# Mutating a minibinder against a Nocardiaceae heme-binding protein

The target was a heme-binding protein from Nocardiaceae, possibly a single domain of it.

Target sequence: MTELTRAAAELTTLVALQLLQKAIDRADELGRPMAISIVDPGGNQKAFIRMDGAPLLAGEVAFRKAWSAVAWNMPTRDWVPFISKDEVLLEGVPRIDGLSVLPGGVPIEVGELMVGGIGVSGSHYSEDDEVAIHALGSVAGIDLPAPARPARAWSDIETP

Starting binder: MDEIKEDLRKFLEAYIEEFKEEAEDVDEEDRFYIKYMAAELLELAKKYDAEEAIEALEKFLSQI

Predicted complex (target, then binder):
């Protein structure tokens, strides 16, 4: 008999607040004011902060990254390596309304359940992603995604 | 809305300057990231009807 339902979970308010604070702490260490968005598993905004000095646009981009992460259940940093092999995808994916493929969006996973997403924006996309990962790693019980490849190992394309 | 457009313009101008500095020694994968960020910012500029940002981003995208 086909199972008609499955269990799901959503991160708590207290964990959302902890993630915001840890992301703020890391952004301060980098000297980069950022916006941080936390979404539930449906992509609805759960928590948000825009640091003093971060522009309004960073808030919208942070939300797009968080939303995109849960929409695909994958870190946004993984998109470019995947689509870079197909020129149609390269041209088409950035035109999907509301989607961000830039690093800085990460699903929040606990016990193999996606319980939300985090998005960070305000600096270079590599720093945005570092802040998101730092925040997740600061909370016990959150599963981290596989590490990003080092910059020299990110290319799947051999140079001549 | 005018405040948002001005904030967007300042943000995009600074971001474009960073792209130019990074583009001098980036490999092909980093160039794709720059292209996607500029395209995403162009979509945002169009959403807020920020004509100067649209023109700057379209010019930049045509050059990379």
């Amino acid at each position: 008999m086909t199972e008609l339902t499955r269990a799901a979970a959503e991160l708590t308010t207290l964990v959302a607040l902890q993630l915001l604070q840890k992301a703020i702490d890391r952004a301060d260490e980098l000297g980069r004011p950022m916006a941080i968005s936390i979404v539930d598993p449906g992509g609805n905004q759960k928590a948000f902060i825009r640091m003093d000095g971060a522009p309004l646009l960073a808030g919208e981009v942070a939300f797009r990254k968080a939303w995109s992460a849960v929409a695909w259940n994958m870190p946004t940093r993984d998109w470019v390596p995947f689509i870079s092999k197909d020129e149609v995808l390269l041209e088409g994916v950035p035109r999907i309304d509301g989607l961000s493929v830039l690093p800085g969006g990460v699903p929040i996973e606990v016990g193999e359940l996606m319980v939300g997403g985090i998005g960070v924006s305000g600096s270079h996309y590599s720093e945005d992603d570092e802040v998101a990962i730092h925040a997740l790693g600061s909370v016990a019980g959150i599963d981290l995604p596989a590490p990003a490849r080092p910059a020299r190992a990110w290319s799947d394309i051999e140079t001549p | 809305m005018d405040e948002i457009k001005e904030d967007l313009r300042k943000f995009l101008e600074a971001y474009i300057e960073e792209f130019k500095e990074e583009a001098e020694d980036v490999d092909e994968e980093d160039r794709f990231y720059i292209k996607y960020m500029a395209a995403e910012l162009l979509e945002l500029a169009k959403k807020y009807d920020a004509e100067e940002a649209i023109e700057a981003l379209e010019k930049f995208l045509s050059q990379i």

All structures and binding outcomes here were computed, and none was measured.

## Step 1: glutamate 18 to glutamine, leucine 44 to arginine

The starting binder served as the baseline. It had no reliable docked position, so neither its Glu18 (helix 1) nor its Leu44 (helix 2) had known partners. Introduced together, these mutations gave a predicted affinity that was compromised. The variant did not dock reliably either, leaving the cost of the added positive charge or lost leucine unresolved.

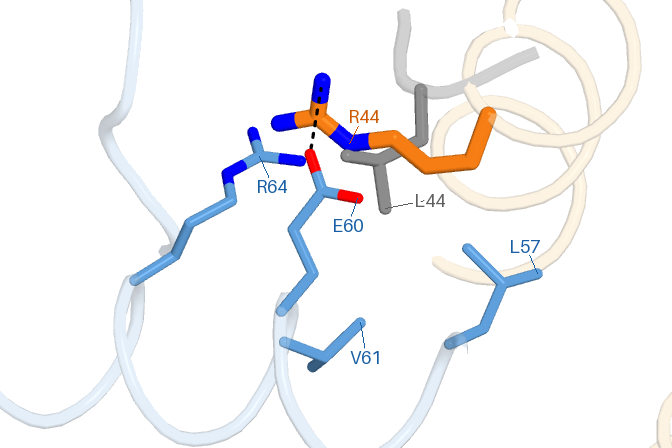
Leucine 44 to arginine near target Leu57, Glu60, Val61 and Arg64, with the old side chain gray, the new one orange and target residues blue. Dashes in these pictures mark polar contacts in a single prediction; a bond that most other predictions lack is treated as absent in the text.

## Step 2: glutamate 28 to proline, tyrosine 33 to leucine, leucine 44 to lysine, tyrosine 48 to methionine

All four binder residues sat in helix 2, without assignable contacts. What this variant did to predicted binding, relative to the baseline, was reduce it. Its placement stayed uncertain. Proline can disturb a helix, but it was only one of four suspects.

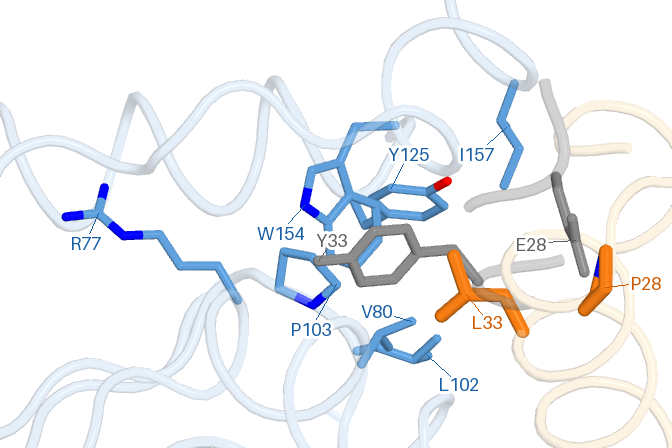
Tyrosine 33 to leucine and glutamate 28 to proline, with target Arg77, Val80, Leu102 and Tyr125.

## Step 3: leucine 8 to arginine, methionine 37 to aspartate

Binder Leu8 in helix 1 and Met37 in helix 2 were hydrophobic residues with unknown partners. The variant's predicted affinity, set against the baseline, came out behind. No dependable complex emerged. Aspartate is a poor helix former and costly to bury, though its effect could not be separated from the arginine's.

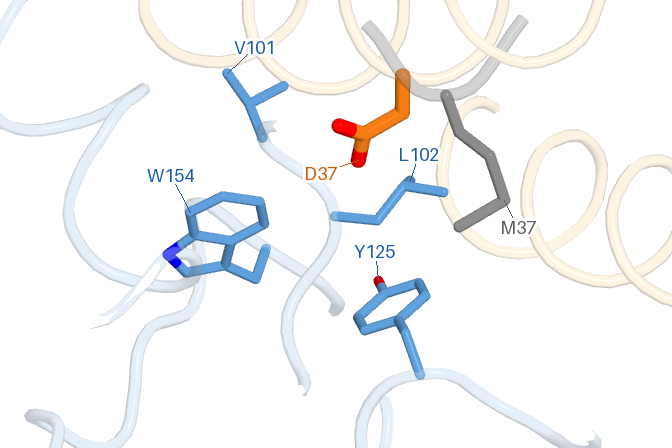
Methionine 37 to aspartate, with target Val101, Leu102, Tyr125 and Trp154.

## Step 4: glutamate 43 to arginine, lysine 47 to leucine

Binder Glu43 and Lys47 lay a turn apart in helix 2, with no established target contacts. After these mutations, the binder was predicted to bind more loosely, and docking remained unsettled. Opposite charges at that spacing can stabilize a helix, so losing the pair may have mattered.

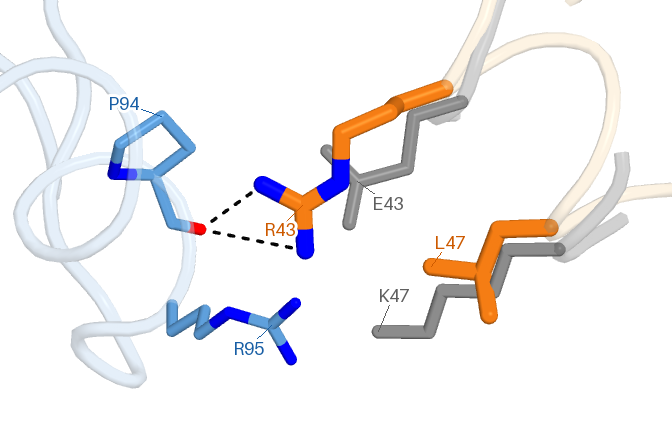
Glutamate 43 to arginine and lysine 47 to leucine near target Pro94 and Arg95, with the old binder overlaid on the new pose.

## Step 5: glutamate 18 to asparagine, glutamate 22 to arginine, tyrosine 33 to tryptophan, glutamate 40 to glutamine

The binder's Glu18 and Glu22 were in helix 1, and Tyr33 and Glu40 in helix 2, all without known partners. With these mutations present, its modelled hold on the target loosened. Three acids had gone and a ring had grown, but no trustworthy contacts explained the loss.

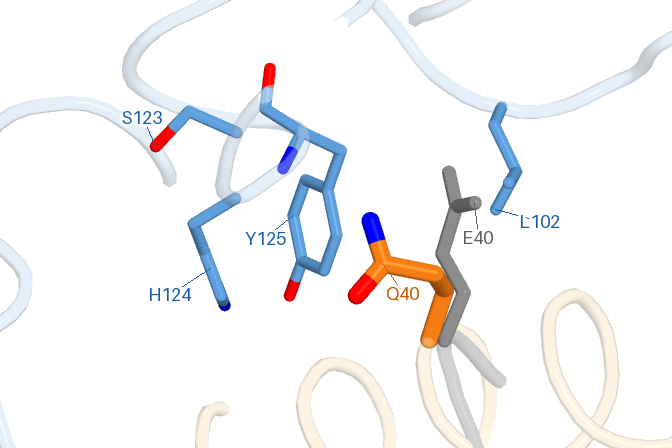
Glutamate 40 to glutamine near target Leu102, Ser123, His124 and Tyr125, with the old binder overlaid on the new pose.

## Step 6: phenylalanine 32 to arginine, glutamate 43 to tyrosine

Neither Phe32 nor Glu43, both in binder helix 2, could be placed against the target. When it came to this pair, predicted binding stayed about where it was. Docking was still uncertain, so the tie said little about whether either residue was dispensable.

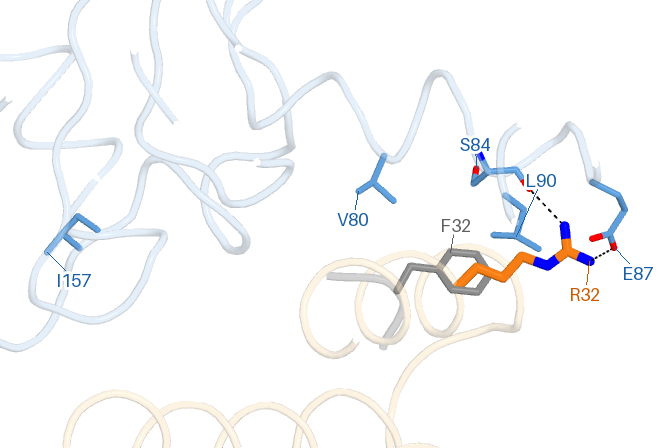
Phenylalanine 32 to arginine, with target Val80, Ser84, Glu87 and Leu90.

## Step 7: phenylalanine 11 to valine, glutamate 29 to aspartate, glutamate 43 to isoleucine, leucine 44 to tyrosine

Binder Phe11 was in helix 1 and the others in helix 2, none with defined contacts. Introduced together, the mutations gave a computed affinity that was weaker, again without a credible complex. Valine and aspartate both suit helices less well than the residues they replaced, which may have contributed.

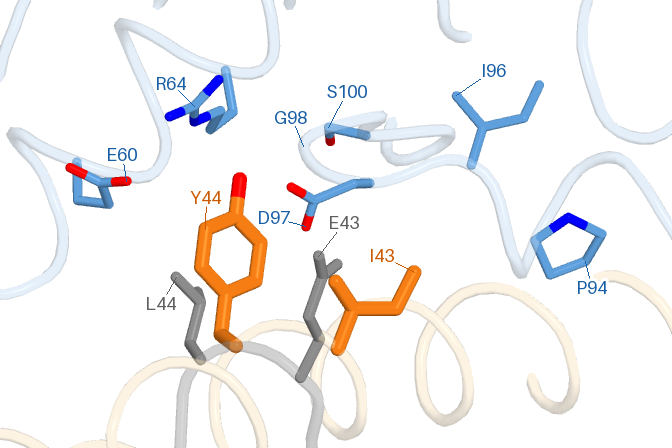
Leucine 44 to tyrosine and glutamate 43 to isoleucine, with target Glu60, Arg64, Pro94 and Ser100.

## Step 8: glutamate 29 to leucine, methionine 37 to phenylalanine, leucine 41 to phenylalanine, lysine 47 to arginine

These positions ran along binder helix 2, their partners undetermined. The variant's effect on predicted binding was to reduce it. Its orientation remained unclear, so extra hydrophobic bulk had not been enough to define an interface.

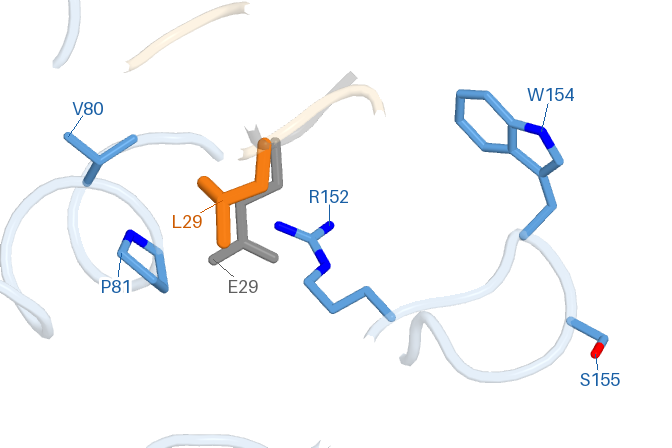
Glutamate 29 to leucine, with target Val80, Pro81, Arg152 and Trp154.

## Step 9: leucine 12 to tryptophan, glutamate 18 to tyrosine

Binder Leu12 and Glu18, both in helix 1, had no assignable contacts. Set against the baseline, predicted affinity came out roughly even. Aromatic rings offer broad packing surfaces, but neither found a dependable partner.

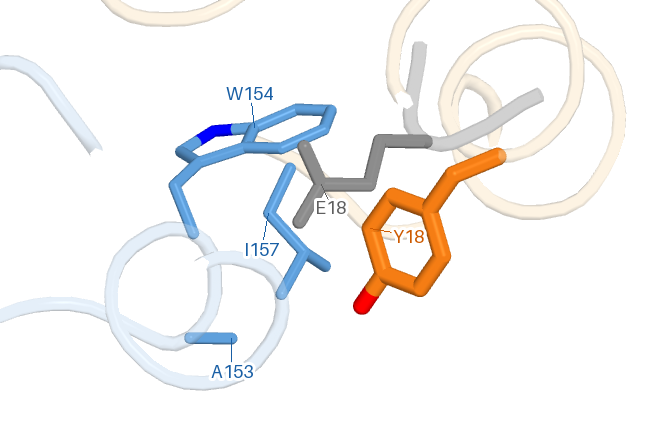
Glutamate 18 to tyrosine near target Ala153, Trp154 and Ile157, with the old binder overlaid on the new pose.

## Step 10: phenylalanine 11 to valine, methionine 37 to phenylalanine

These mutations revisited binder Phe11 and Met37, one per helix and still without known partners. Afterwards, the binder was expected to bind more loosely. There were no reliable contacts to inspect, but the result suggested that moving aromatic bulk between the helices was not an even trade.

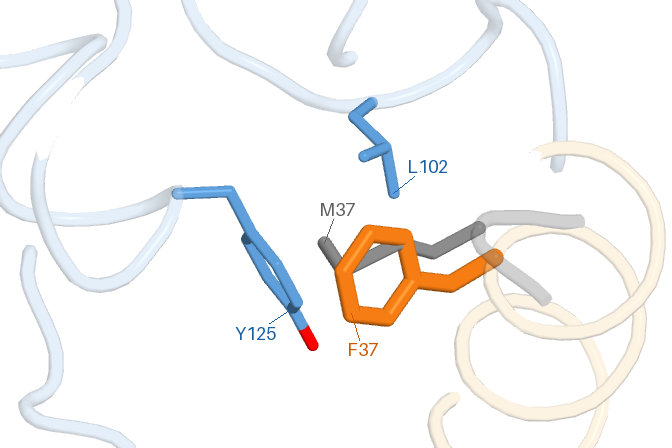
Methionine 37 to phenylalanine, with target Leu102 and Tyr125.

## Step 11: glutamate 29 to aspartate, glutamate 40 to valine

What these two glutamates of binder helix 2 touched was unknown. With both replaced, the predicted hold loosened, and the binder still lacked a settled position. Lower helix propensity was one possible contributor.

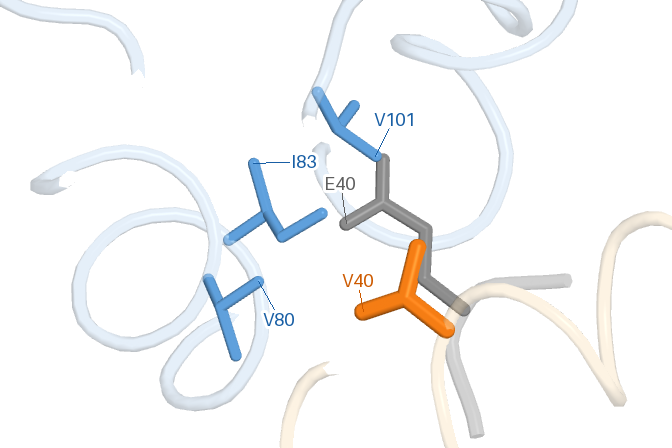
Glutamate 40 to valine near target Val80, Ile83 and Val101, with the old binder overlaid on the new pose.

## Step 12: glutamate 29 to valine, glutamate 40 to arginine

Here the same unplaced binder glutamates became a hydrophobic residue and a basic one. Computed binding got worse. The complex was too uncertain to show whether either lost charge was responsible.

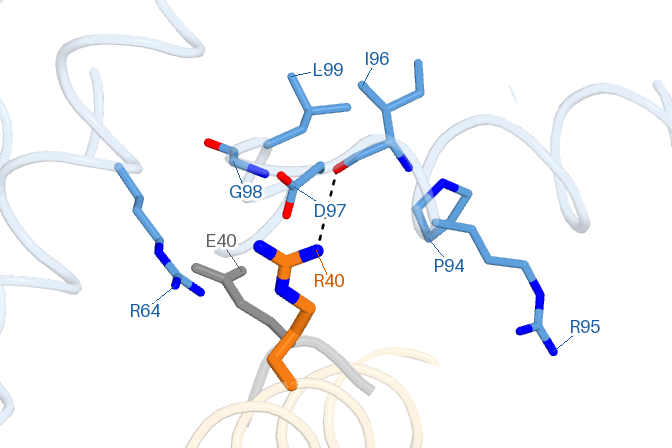
Glutamate 40 to arginine, with target Arg64, Pro94, Arg95 and Asp97.

## Step 13: glutamate 29 to aspartate, glutamate 40 to lysine

Binder Glu29 and Glu40, still without established partners, were again changed together. Predicted affinity was compromised, and docking stayed ambiguous. Every variant replacing either had lost ground, hinting that at least one glutamate was useful, though neither was tested alone.

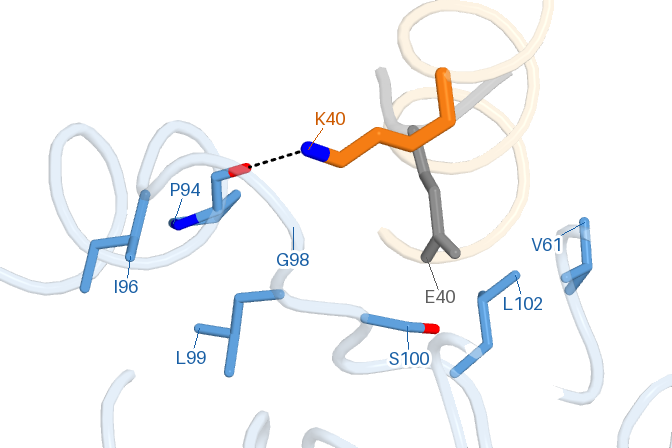
Glutamate 40 to lysine, with target Val61, Pro94, Ser100 and Leu102.

## Step 14: leucine 8 to isoleucine, glutamate 22 to aspartate

Binder Leu8 and Glu22 lay toward opposite ends of helix 1, without defined contacts. What this conservative pair did to predicted binding was improve it, and both were carried into a new baseline.

The binder now docked credibly. Ile8 rested against target Leu57, and Asp22 hydrogen-bonded to target Tyr125. A hydrophobic contact at one end and a short polar anchor at the other may have fixed the helix in place, though neither mutation could be credited alone.

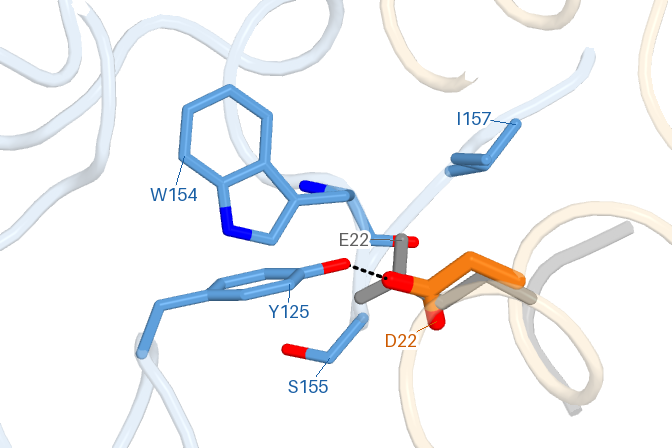
Glutamate 22 to aspartate near target Tyr125, Trp154, Ser155 and Ile157, with the old binder overlaid on the new pose.

## Step 15: tyrosine 36 to arginine, methionine 37 to tryptophan

In binder helix 2, Tyr36 lay against target Leu90, Pro94 and Val101 and hydrogen-bonded to the Leu90 backbone. Met37 nestled against target Leu102 and Tyr125. The variant's predicted affinity came out far behind the baseline's.

Reliable docking was lost. Arginine may have been unwelcome on that nonpolar patch, or rigid tryptophan may not have fitted where flexible methionine had.

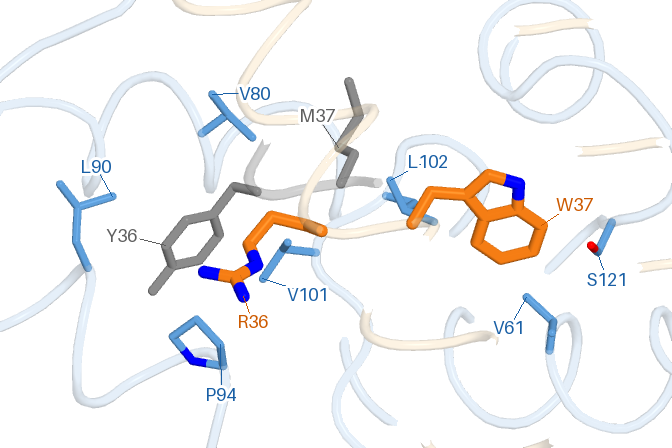
Tyrosine 36 to arginine and methionine 37 to tryptophan, with target Leu90, Pro94, Val101 and Leu102.

## Step 16: aspartate 7 to arginine, methionine 37 to lysine

Binder Asp7, in helix 1, touched target Pro55, while Met37 met target Leu102 and Tyr125. After these mutations, the binder was predicted to bind much more loosely and no longer had a well-defined position.

Lysine resembles methionine in length but would bring a charge into hydrophobic surroundings. Aspartate, phenylalanine and tryptophan at 37 had also appeared only in weaker variants, suggesting a need for both flexibility and nonpolar character. Arg7 could still have shared the blame.

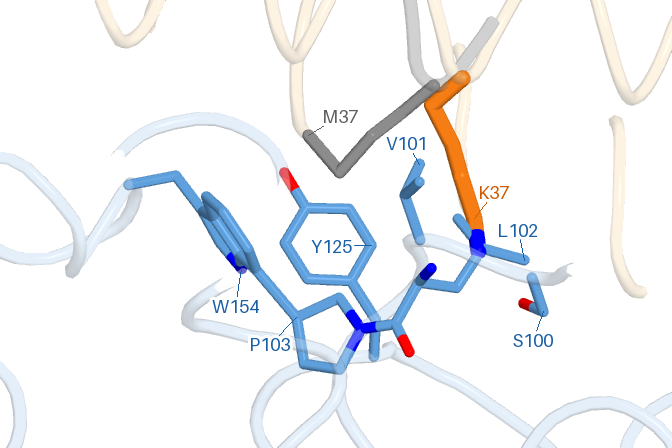
Methionine 37 to lysine near target Val101, Leu102, Pro103 and Tyr125, with the variant overlaid on the earlier design's pose.

## Step 17: isoleucine 4 to valine, glutamate 18 to phenylalanine, aspartate 30 to glutamate, tyrosine 33 to histidine

In binder helix 1, Ile4 had no consistent partner. Glu18 lay against target His124 and Tyr125, hydrogen-bonding to Ser126 and to the backbone of Tyr125 and Ser126. In helix 2, Asp30 grazed target Ala151, while Tyr33 contacted target Val80 and Trp154 and hydrogen-bonded to the target's Arg77 backbone. With all four mutations present, the predicted hold tightened greatly, and they entered the baseline.

Val4 now met target Leu56, Phe18 covered target Ser123 and His124, and His33 sat against target Val80 and Pro81. Glu30 only brushed target Ala151 and Arg152. Elsewhere, binder Asp22 gained a hydrogen bond to target His124, and binder Phe11 lost contact with target Gly122. Better overall fit plausibly outweighed the lost hydrogen bonds, but no mutation was isolated.

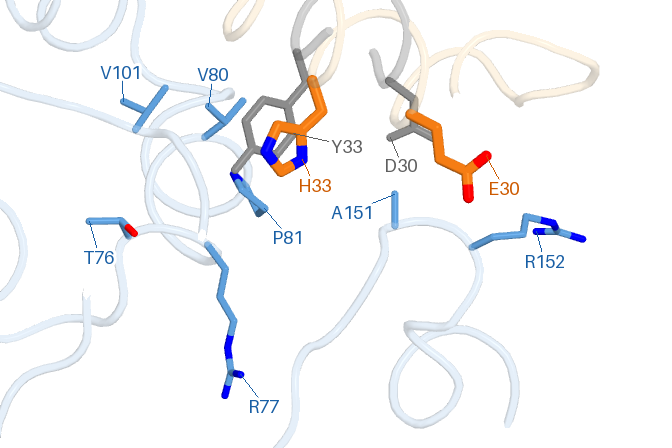
Tyrosine 33 to histidine and aspartate 30 to glutamate, with target Arg77, Val80, Pro81, Ala151 and Arg152.

## Step 18: isoleucine 8 to arginine, tyrosine 36 to leucine

Binder Ile8 now only skimmed target Leu57. Tyr36 spread across target Val80, Ile83, Leu90, Pro94 and Val101, keeping its hydrogen bond to the Leu90 backbone. With this pair, predicted binding got better, and both mutations were kept.

Arg8 packed against target Leu57, presumably through its long aliphatic stem. It had appeared in the weaker variant of step 3, but alongside Asp37 and in a different background. Leu36 retained only target Pro94, so its own contacts did not explain the gain. A smaller nonpolar residue may have let helix 2 settle better, or Arg8 may have supplied the benefit.

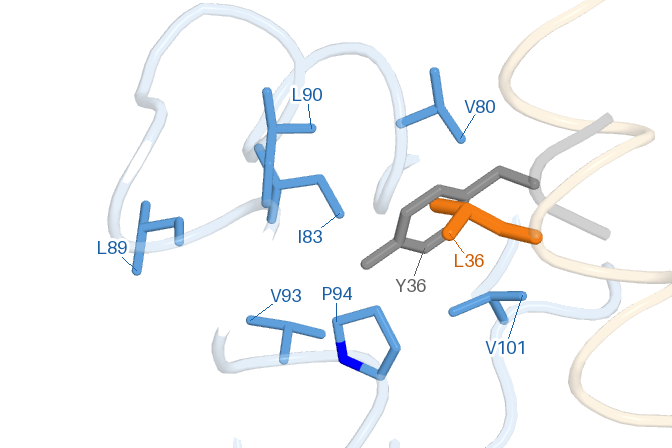
Tyrosine 36 to leucine, with target Val80, Ile83, Leu90, Pro94 and Val101.

## What the target wanted from a binder

The best design came from step 18, with a confidently modelled interface and predicted binding far better than the start's.

Final binder: MDEVKEDRRKFLEAYIEFFKEDAEDVDEEERFHIKLMAAELLELAKKYDAEEAIEALEKFLSQI

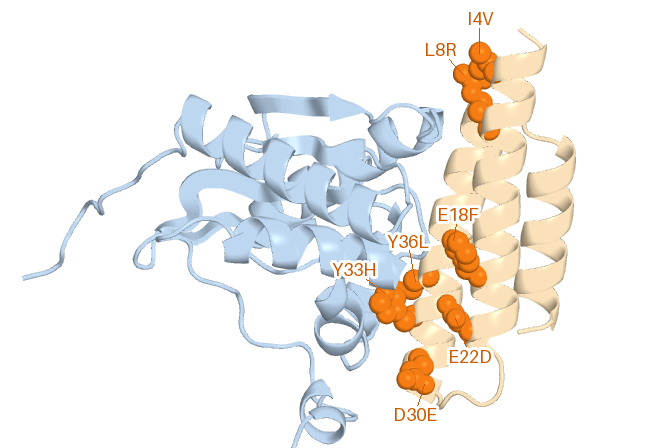
The whole final complex, with the target pale blue, the binder pale orange and side chains that differ from the start as orange spheres.

The predictions favored nonpolar packing from both helices. On helix 1, binder Val4, Phe11, Leu12 and Arg8 covered the target's Pro55 to Ala58 stretch, with Phe11 also reaching Val61. The binder's aromatic Tyr15, Phe18 and Phe19 together met target Leu102 and Ser123 to Tyr125. Short acids supplied hydrogen bonds, from binder Asp7 to the target's Leu56 backbone and from Asp22 to target His124 and Tyr125.

On helix 2, the favored design placed flexible Met37 against target Val101, Leu102 and Tyr125. Binder Phe32, Leu36, Leu41 and Leu44 packed against target Leu90, Pro94, Leu102 and Leu57, respectively. Polar partners were needed nearby: binder His33 and Glu40 hydrogen-bonded to the target's Val101 backbone, and Glu40 also to Ser100. Binder Tyr48 hydrogen-bonded to target Glu60, and Lys47 formed a salt bridge with it, despite the like charge of nearby target Arg64.

Since mutations always came in groups, the cautions were tentative. The predictions disfavored charges or rings at binder position 37, arginine at 7 or 36, shrinking Phe11, and replacing Glu29, Glu40 or Leu44.